The target was a MarR family DNA-binding transcriptional regulator from Micrococcaceae.

Target sequence: MKTEAVDDLGMLADLLLDVARLIRMAEPHGDMPALTETERMVMRIVDLAPGLTPSEIADRSVLQRPNVSVALRSLEAKGLVDRTERVGRNVVVRPTEAAASSLERLRTALRKVMEEAMEGTDTSTLLALSAPLRELEQKLFALRRPTGTP

Starting minibinder sequence: MSKEEAKRELSAALAFIESNLENSKKQFPDAMEEAEESGDPEDFEGAYDGFRLNLDYIGELYESAKEFYERYLA

Here is the predicted structure of the unmutated complex.
Amino acid sequence: MKTEAVDDLGMLADLLLDVARLIRMAEPHGDMPALTETERMVMRIVDLAPGLTPSEIADRSVLQRPNVSVALRSLEAKGLVDRTERVGRNVVVRPTEAAASSLERLRTALRKVMEEAMEGTDTSTLLALSAPLRELEQKLFALRRPTGTP
Amino acid sequence: MSKEEAKRELSAALAFIESNLENSKKQFPDAMEEAEESGDPEDFEGAYDGFRLNLDYIGELYESAKEFYERYLA
């Protein structure tokens, strides 16, 4: 297959959505606790940025505060987040060891899916997309939380 | 894959969907309660959006399970 370049940013967005859907459909069922989508979104932020307050987690998500609050309580009850540590007066949220183990198993399973899909194909170019995609993620978040807006 | 193994995997997938549905059903009234306590109308829209996201994921899980059934057990 020799689709050398995506014609524009709109086509890129469509492609990213399609790829994300295919990855989610390929996720194994038994490697994670049965988390809802909102719990998964919050857990990802907690895992990638440990030590945020609940308000900071909400600021980094597309979720409104009620869903973040409910998700954090649920994740804590499932033993996946810890809210016992404080920084100043603020409670901060960290993943538990159980969460780290579960997330590593999920990443291992997804790695296998990706390796199987890419069998016989060089993956170095694909892996190099991580930094540009991380930058895109940050800019898309900024559109939902404009700088200087109270 | 054996038929017995496929049945076991489908049962696990269905149990995962059921758990997701039950968790989503519990989360929605809790999110509505949080929105009511805040008094911000945007938080009510947020609670509905969160529930929709949860249902969309369940729908994806269901389609995956249906495809699995058609491939290995139908």

All structures and binding changes described here were computed, not measured.

## Variant 1: F16L and G46L

Incorporating F16L and G46L was predicted to reduce affinity relative to the starting design. On binder helix 1, F16 had rested against target H29 and A34, whereas the smaller leucine reached only A34. On helix 2, L46 kept the backbone hydrogen bond to target N67 and added contact with target Q64. Binder N23 also lost its hydrogen bond to the target A34 backbone, so the losses along this target loop may have outweighed the new contact.

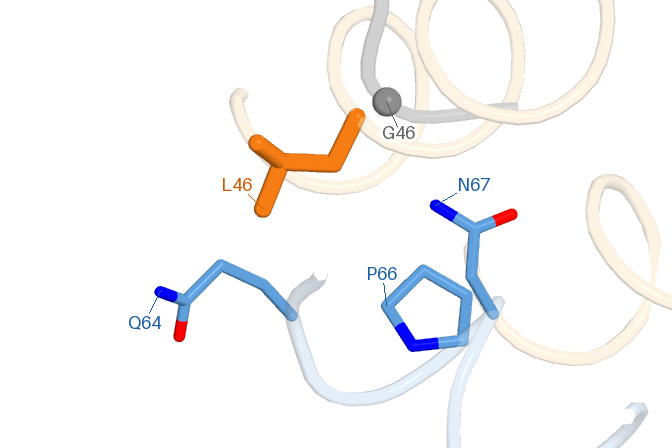
G46L beside target Q64, P66 and N67, with the old side chain in gray, the new one in orange and target residues in blue. In every panel, a dashed line is a polar contact in that particular model; the text counts only contacts that most of the models share.

## Variant 2: A35N and E42D

Predicted engagement of the target by the A35N/E42D variant waned. Asparagine in helix 1 met target P66 more fully than alanine had, while the shortened acid in helix 2 lost a glancing contact with target Q64. Elsewhere, binder S64 gained contact with target M25, and binder D43 lost contact with P66. These offsetting changes did not clearly explain the decline.

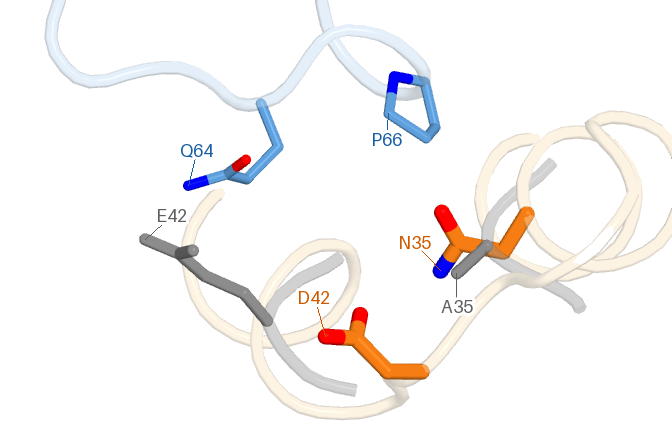
A35N and E42D with target Q64 and P66.

## Variant 3: E60Q and S64H

E60Q and S64H, both in helix 2, left the binder's modelled hold on the target about as it was. Glutamine gave up the salt bridge to target R24, but histidine lay more fully against target M25 than serine had. Binder Y57 traded contact with target R40 for contact with M25 and a hydrogen bond to R24. The salt bridge was apparently dispensable or compensated, and the starting design remained the running best.

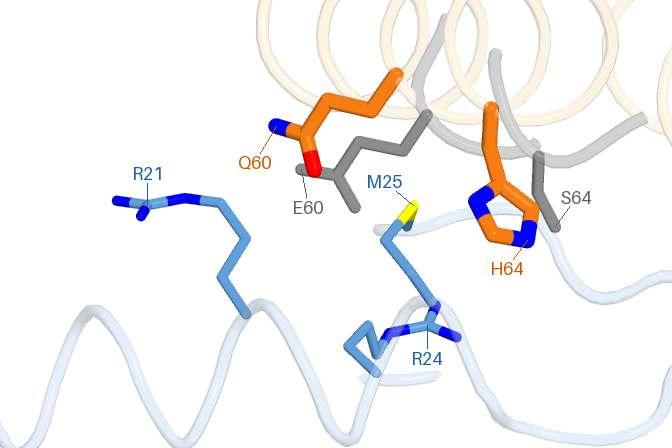
E60Q and S64H near target R21, R24 and M25.

## Variant 4: G50N and L53H

The binder with G50N and L53H was expected to bind far less avidly than the running best. In helix 2, G50 had grazed target T38 and N67, and L53 had grazed target E37, M41 and L63. The variant could not be placed reliably on the target, so its contacts were unknown. One possibility is that close approach of the helix left no room for a side chain at position 50.

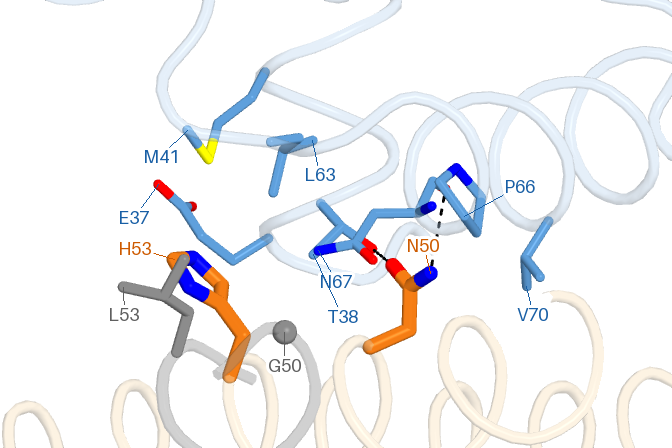
G50N and L53H among target E37, T38, M41, L63 and N67.

## Variant 5: L53A and N54E

For the modelled complex, L53A with N54E was a strongly affinity-reducing change. Binder N54 had sat against target T36 and T38, hydrogen bonding to T38 and to the backbone of target E37 and T38, while binder L53 made only marginal contacts. No dependable bound structure emerged. Glutamate is longer than asparagine, lacks its side-chain donor and would bring negative charge near E37, any of which could have disrupted this network.

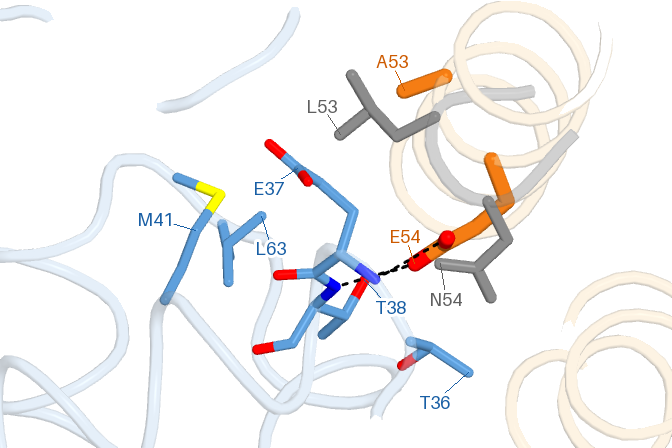
L53A and N54E with target T36, E37, T38, M41 and L63.

## Variant 6: F16A and Y57L

Introducing F16A and Y57L was predicted to reduce affinity sharply. The mutations removed an aromatic ring from each helix: F16 had contacted target H29 and A34, and Y57 had lain against target R24, E37 and R40. The new binding geometry was uncertain. Flat rings cover histidine and arginine side chains well, so lost surface was a plausible cause, although the two effects could not be separated.

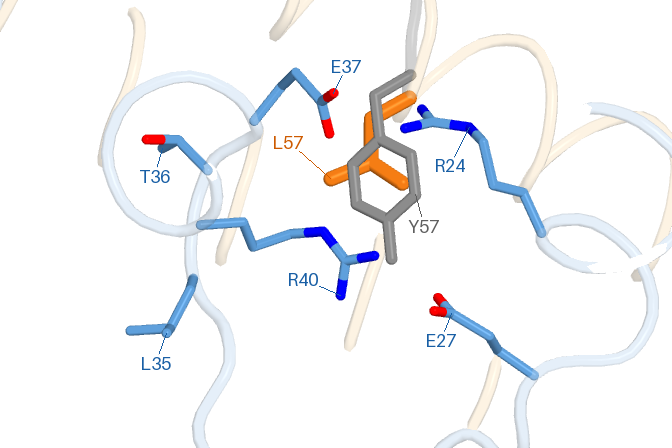
Y57L, laid onto the earlier design's pose, with target R24, E27, E37 and R40.

## Variant 7: A13S and F16Y

Computed engagement of the target by the A13S/F16Y variant intensified. In helix 1, serine only brushed target H29, as alanine had, and tyrosine retained the ring contacts with target H29 and A34. The added hydroxyl groups may have suited this partly polar loop, but the contacts showed no clear reason for the gain. Both mutations were carried forward into the new running best.

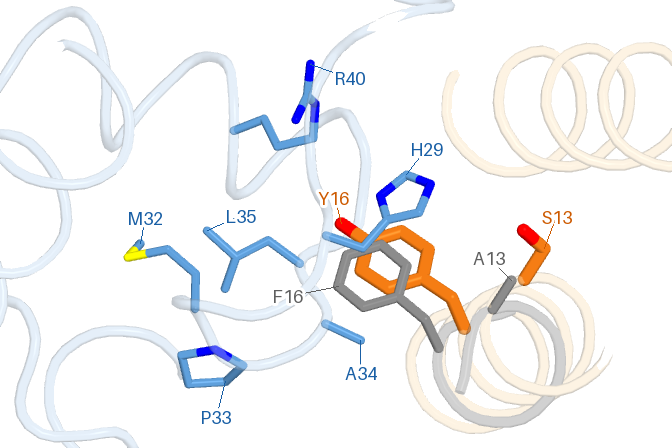
A13S and F16Y beside target H29, M32, P33, A34 and L35.

## Variant 8: S24Y and E60K

S24Y and E60K left the predicted hold on the target much looser than that of the running best. Binder S24 had made slight contact with target T36, and binder E60 had paired with target R24. With no trustworthy placement of the variant, the cause could only be inferred. Lysine may have been repelled by target R21 and R24, or tyrosine may have crowded helix 1 against T36.

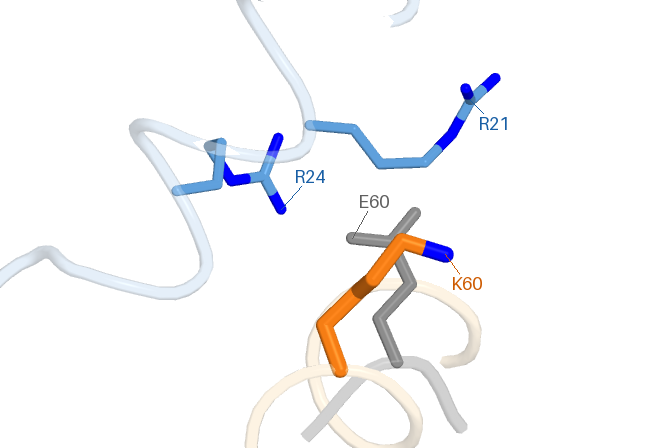
E60K with target R21 and R24.

## Variant 9: N23D and E60L

The binder with N23D and E60L was expected to bind more avidly than the running best. In helix 1, position 23 exchanged a hydrogen bond to the target A34 backbone for a salt bridge with target K78, despite the like charge of target E39 nearby. In helix 2, leucine replaced the salt bridge to target R24 with packing against target R21, R24 and M25. Methionine and the aliphatic stems of arginines offer nonpolar surface, which probably suited leucine.

Binder A31 also gained contact with target P66, while binder Y57 and S64 formed hydrogen bonds to target E27 and the M25 backbone, respectively. Both mutations were retained, though neither could be credited alone.

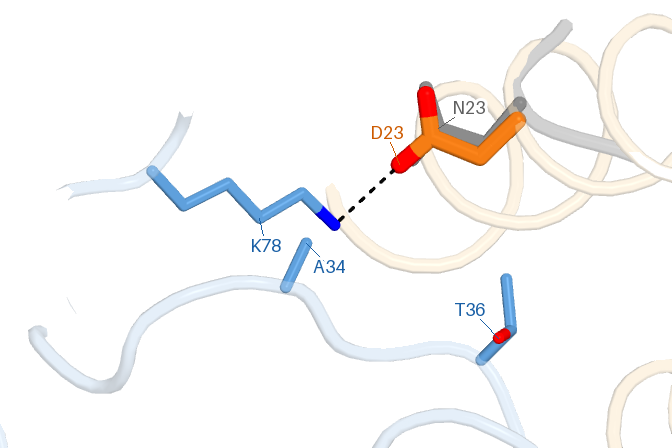
N23D near target A34, T36 and K78.

## Variant 10: Y16T and Q27R

In the computed complex, Y16T with Q27R was a strongly affinity-reducing change. In the running best, Y16 contacted target H29 and A34 and by now also hydrogen bonded to the target L35 backbone; threonine made no lasting contact. Further along helix 1, Q27 had hydrogen bonded to target T36, T38 and E39. Arginine instead formed a salt bridge with E39 and a hydrogen bond to target S74, while approaching the positive charge of target K78. These interactions, and new contacts from binder L53 and N54 to T38, apparently did not make up for the lost ring and amide network.

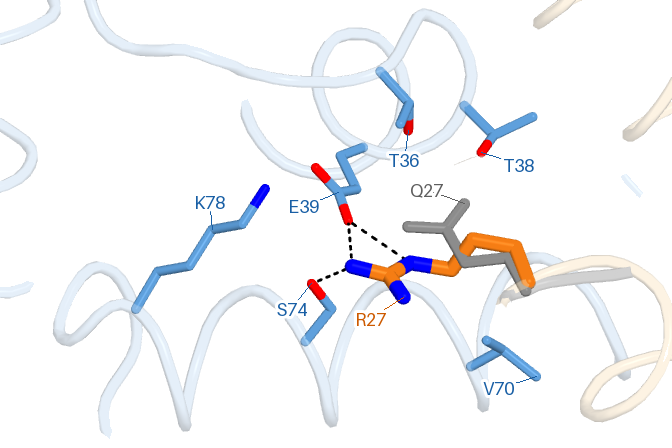
Q27R among target T36, T38, E39, V70, S74 and K78.

## Variant 11: Q27N and L53R

Incorporating Q27N and L53R was predicted to lower affinity. The shorter amide retained target E39 and V70 but no longer bonded to target T36 and T38, probably for lack of reach. Binder L53 had rested on target M41; arginine kept that contact and added target E37, but came close to the like charge of target R144. Binder Y57 also lost contact with target R40.

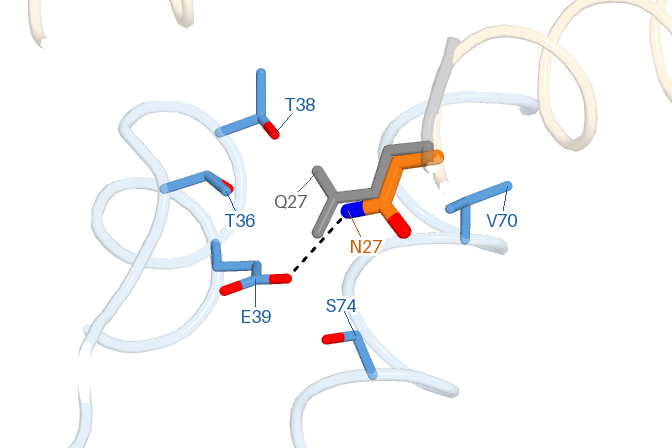
Q27N with target T36, T38, E39 and V70.

## Variant 12: K26R and F44I

Modelled engagement of the target by the K26R/F44I variant persisted essentially unchanged. Neither position 26 in helix 1 nor position 44 in helix 2 contacted the target consistently before or after mutation, which may explain the tolerance. Contact with target P66 shifted from binder A31 to A35, and binder Y57 lost its hydrogen bond to target E27. The mutations were not retained.

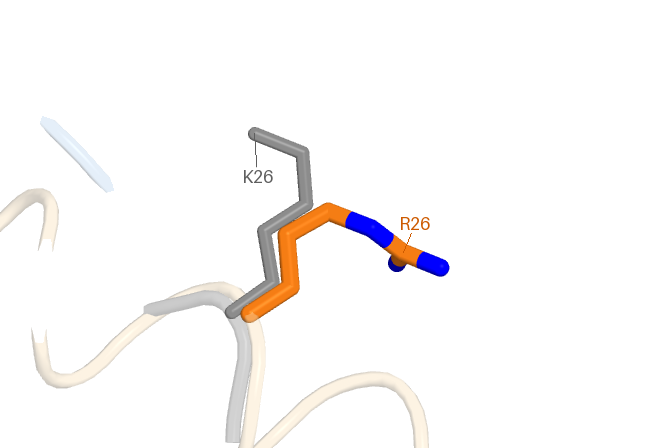
K26R, with no target residue close enough to be drawn.

## Variant 13: Y16F and L60F

Y16F and L60F left the computed hold on the target looser than that of the running best. F16 still met target H29 and A34 but had no hydroxyl to bond to the target L35 backbone. F60 contacted target R21, R24 and M25, as leucine had, yet binder Y57 and S64 lost their hydrogen bonds to target E27 and M25. The missing hydroxyl, the extra bulk at position 60, or both could have been responsible.

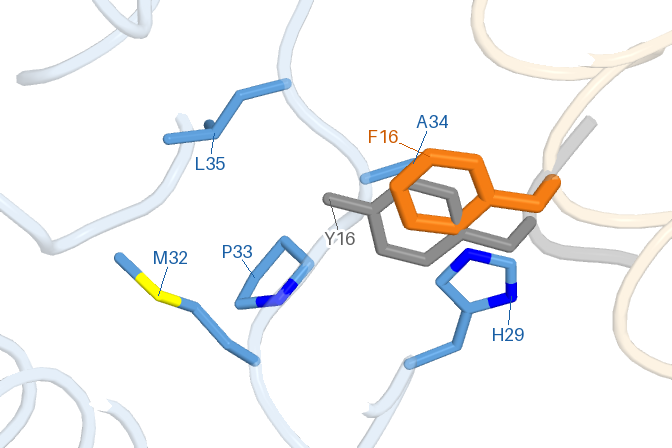
Y16F beside target H29, A34 and L35.

## Variant 14: A47S and E63S

The binder with A47S and E63S was expected to bind less avidly than the running best. Both helix 2 positions only skimmed the target: position 47 added target P66 to a faint contact with target N67, and position 63 lost target R21 while staying near target M25. Binder L60 no longer lay against target R24. Removing an acid near these arginines may have mattered, but the contacts gave limited evidence.

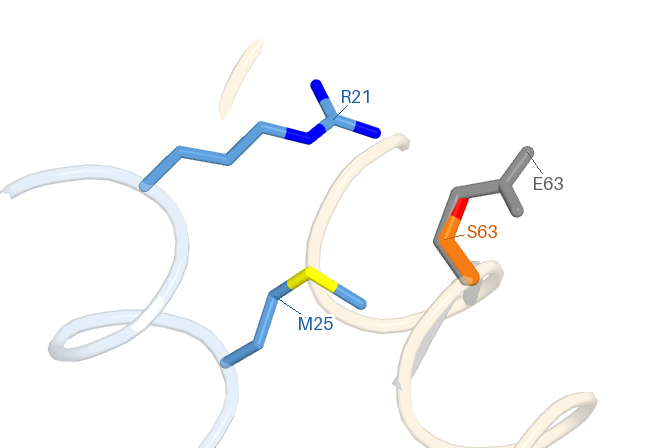
E63S with target R21 and M25.

## Variant 15: E18R and Q27N

For the predicted complex, E18R with Q27N was an affinity-reducing change. Position 18 in helix 1 made no stable target contact with either side chain. Asparagine at position 27 again lost the hydrogen bonds to target T36 and T38, and binder Y57 lost its interactions with target E27 and R40. The recurrence with a different partner mutation suggested that the length of glutamine mattered.

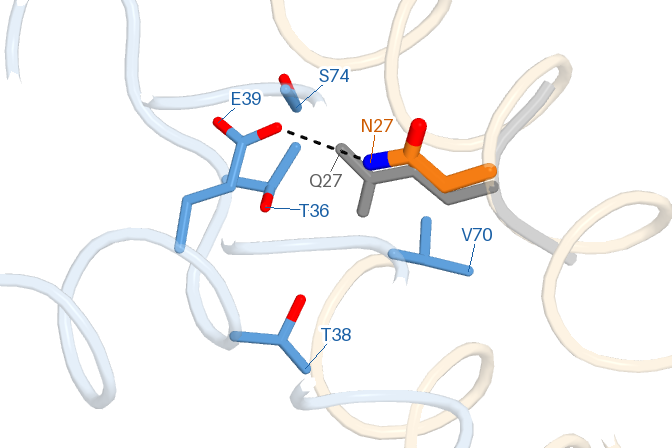
Q27N near target T36, T38, E39, V70 and S74.

## Variant 16: Q27E and A35L

Introducing Q27E and A35L was predicted to reduce affinity greatly. Glutamate kept the hydrogen bonds to target T36 and T38, but replaced the bond to target E39 with a close, probably repulsive, pairing of two acids. Leucine at position 35 only grazed target P66, as alanine had. Binder N54 lost a hydrogen bond to T38 and binder Y57 lost its bond to target E27, although binder L61 gained contact with target H29.

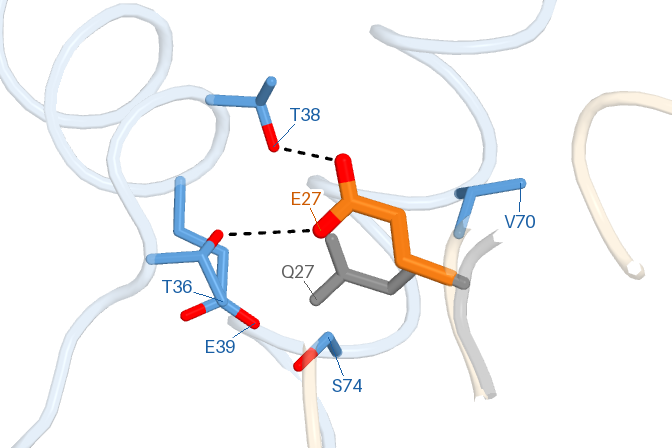
Q27E among target T36, T38, E39 and V70.

## Variant 17: D23Y and E34Q

Predicted engagement of the target by the D23Y/E34Q variant waned sharply. Tyrosine lay against target A34 and K78 in place of the salt bridge to K78. Glutamine at binder position 34 kept contact with target P66 but lost the salt bridge to target R73 and the hydrogen bond to target S69. Removing both acids from helix 1 probably cost it charge complementarity with this basic target helix.

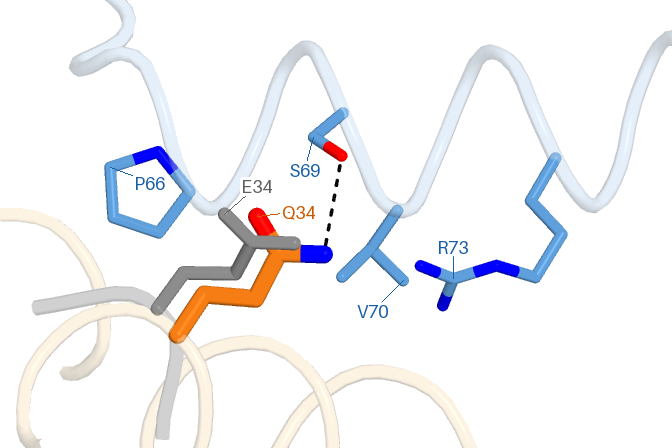
E34Q with target P66, S69, V70 and R73.

## Resulting design and target preferences

The best design overall was variant 9, which carried A13S, F16Y, N23D and E60L. Its interface was modelled with confidence, and it was predicted to bind far better than the starting design.

Final sequence: MSKEEAKRELSASLAYIESNLEDSKKQFPDAMEEAEESGDPEDFEGAYDGFRLNLDYIGLLYESAKEFYERYLA

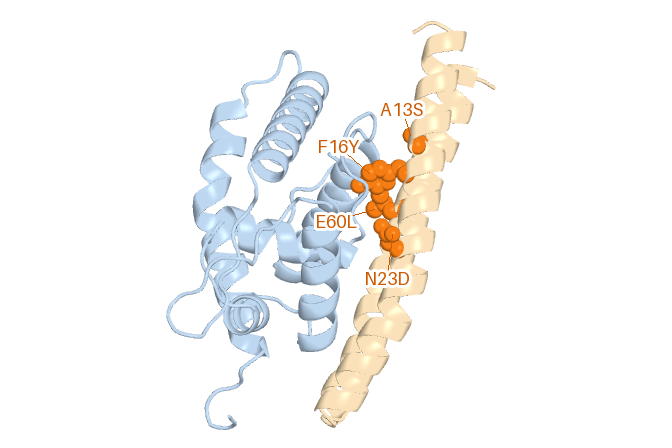
The whole final complex, with the target in pale blue, the binder in pale orange and side chains that differ from the start as orange spheres.

Because mutations came in pairs, preferences at single positions remained inferences. At the polar center of the site, target T36 to E39, the predictions favored neutral amides on the binder: Q27, with the reach to bridge T36, T38 and E39, and N54, bonded to the target backbone. Along the adjacent target loop they favored an aromatic residue at binder position 16, preferably tyrosine, which joined binder N20 in bonding to the target L35 backbone.

The basic patches of the target differed in their preferred partners. Target K78 and R73 were best matched by acids at binder positions 23 and 34, whereas target R21, R24 and M25 accommodated leucine at position 60, with binder Y57 alongside covering R24, E37 and R40. The best design also kept G46, G50 and L53 on the contacting face of helix 2.

The predictions disfavored variants that removed the rings at binder positions 16 and 57, shortened or charged Q27, placed an acid at 54, or neutralized 23 and 34 together. They also argued for caution with added bulk at 24, 46 or 50, with replacing L53, and with lysine or phenylalanine at 60.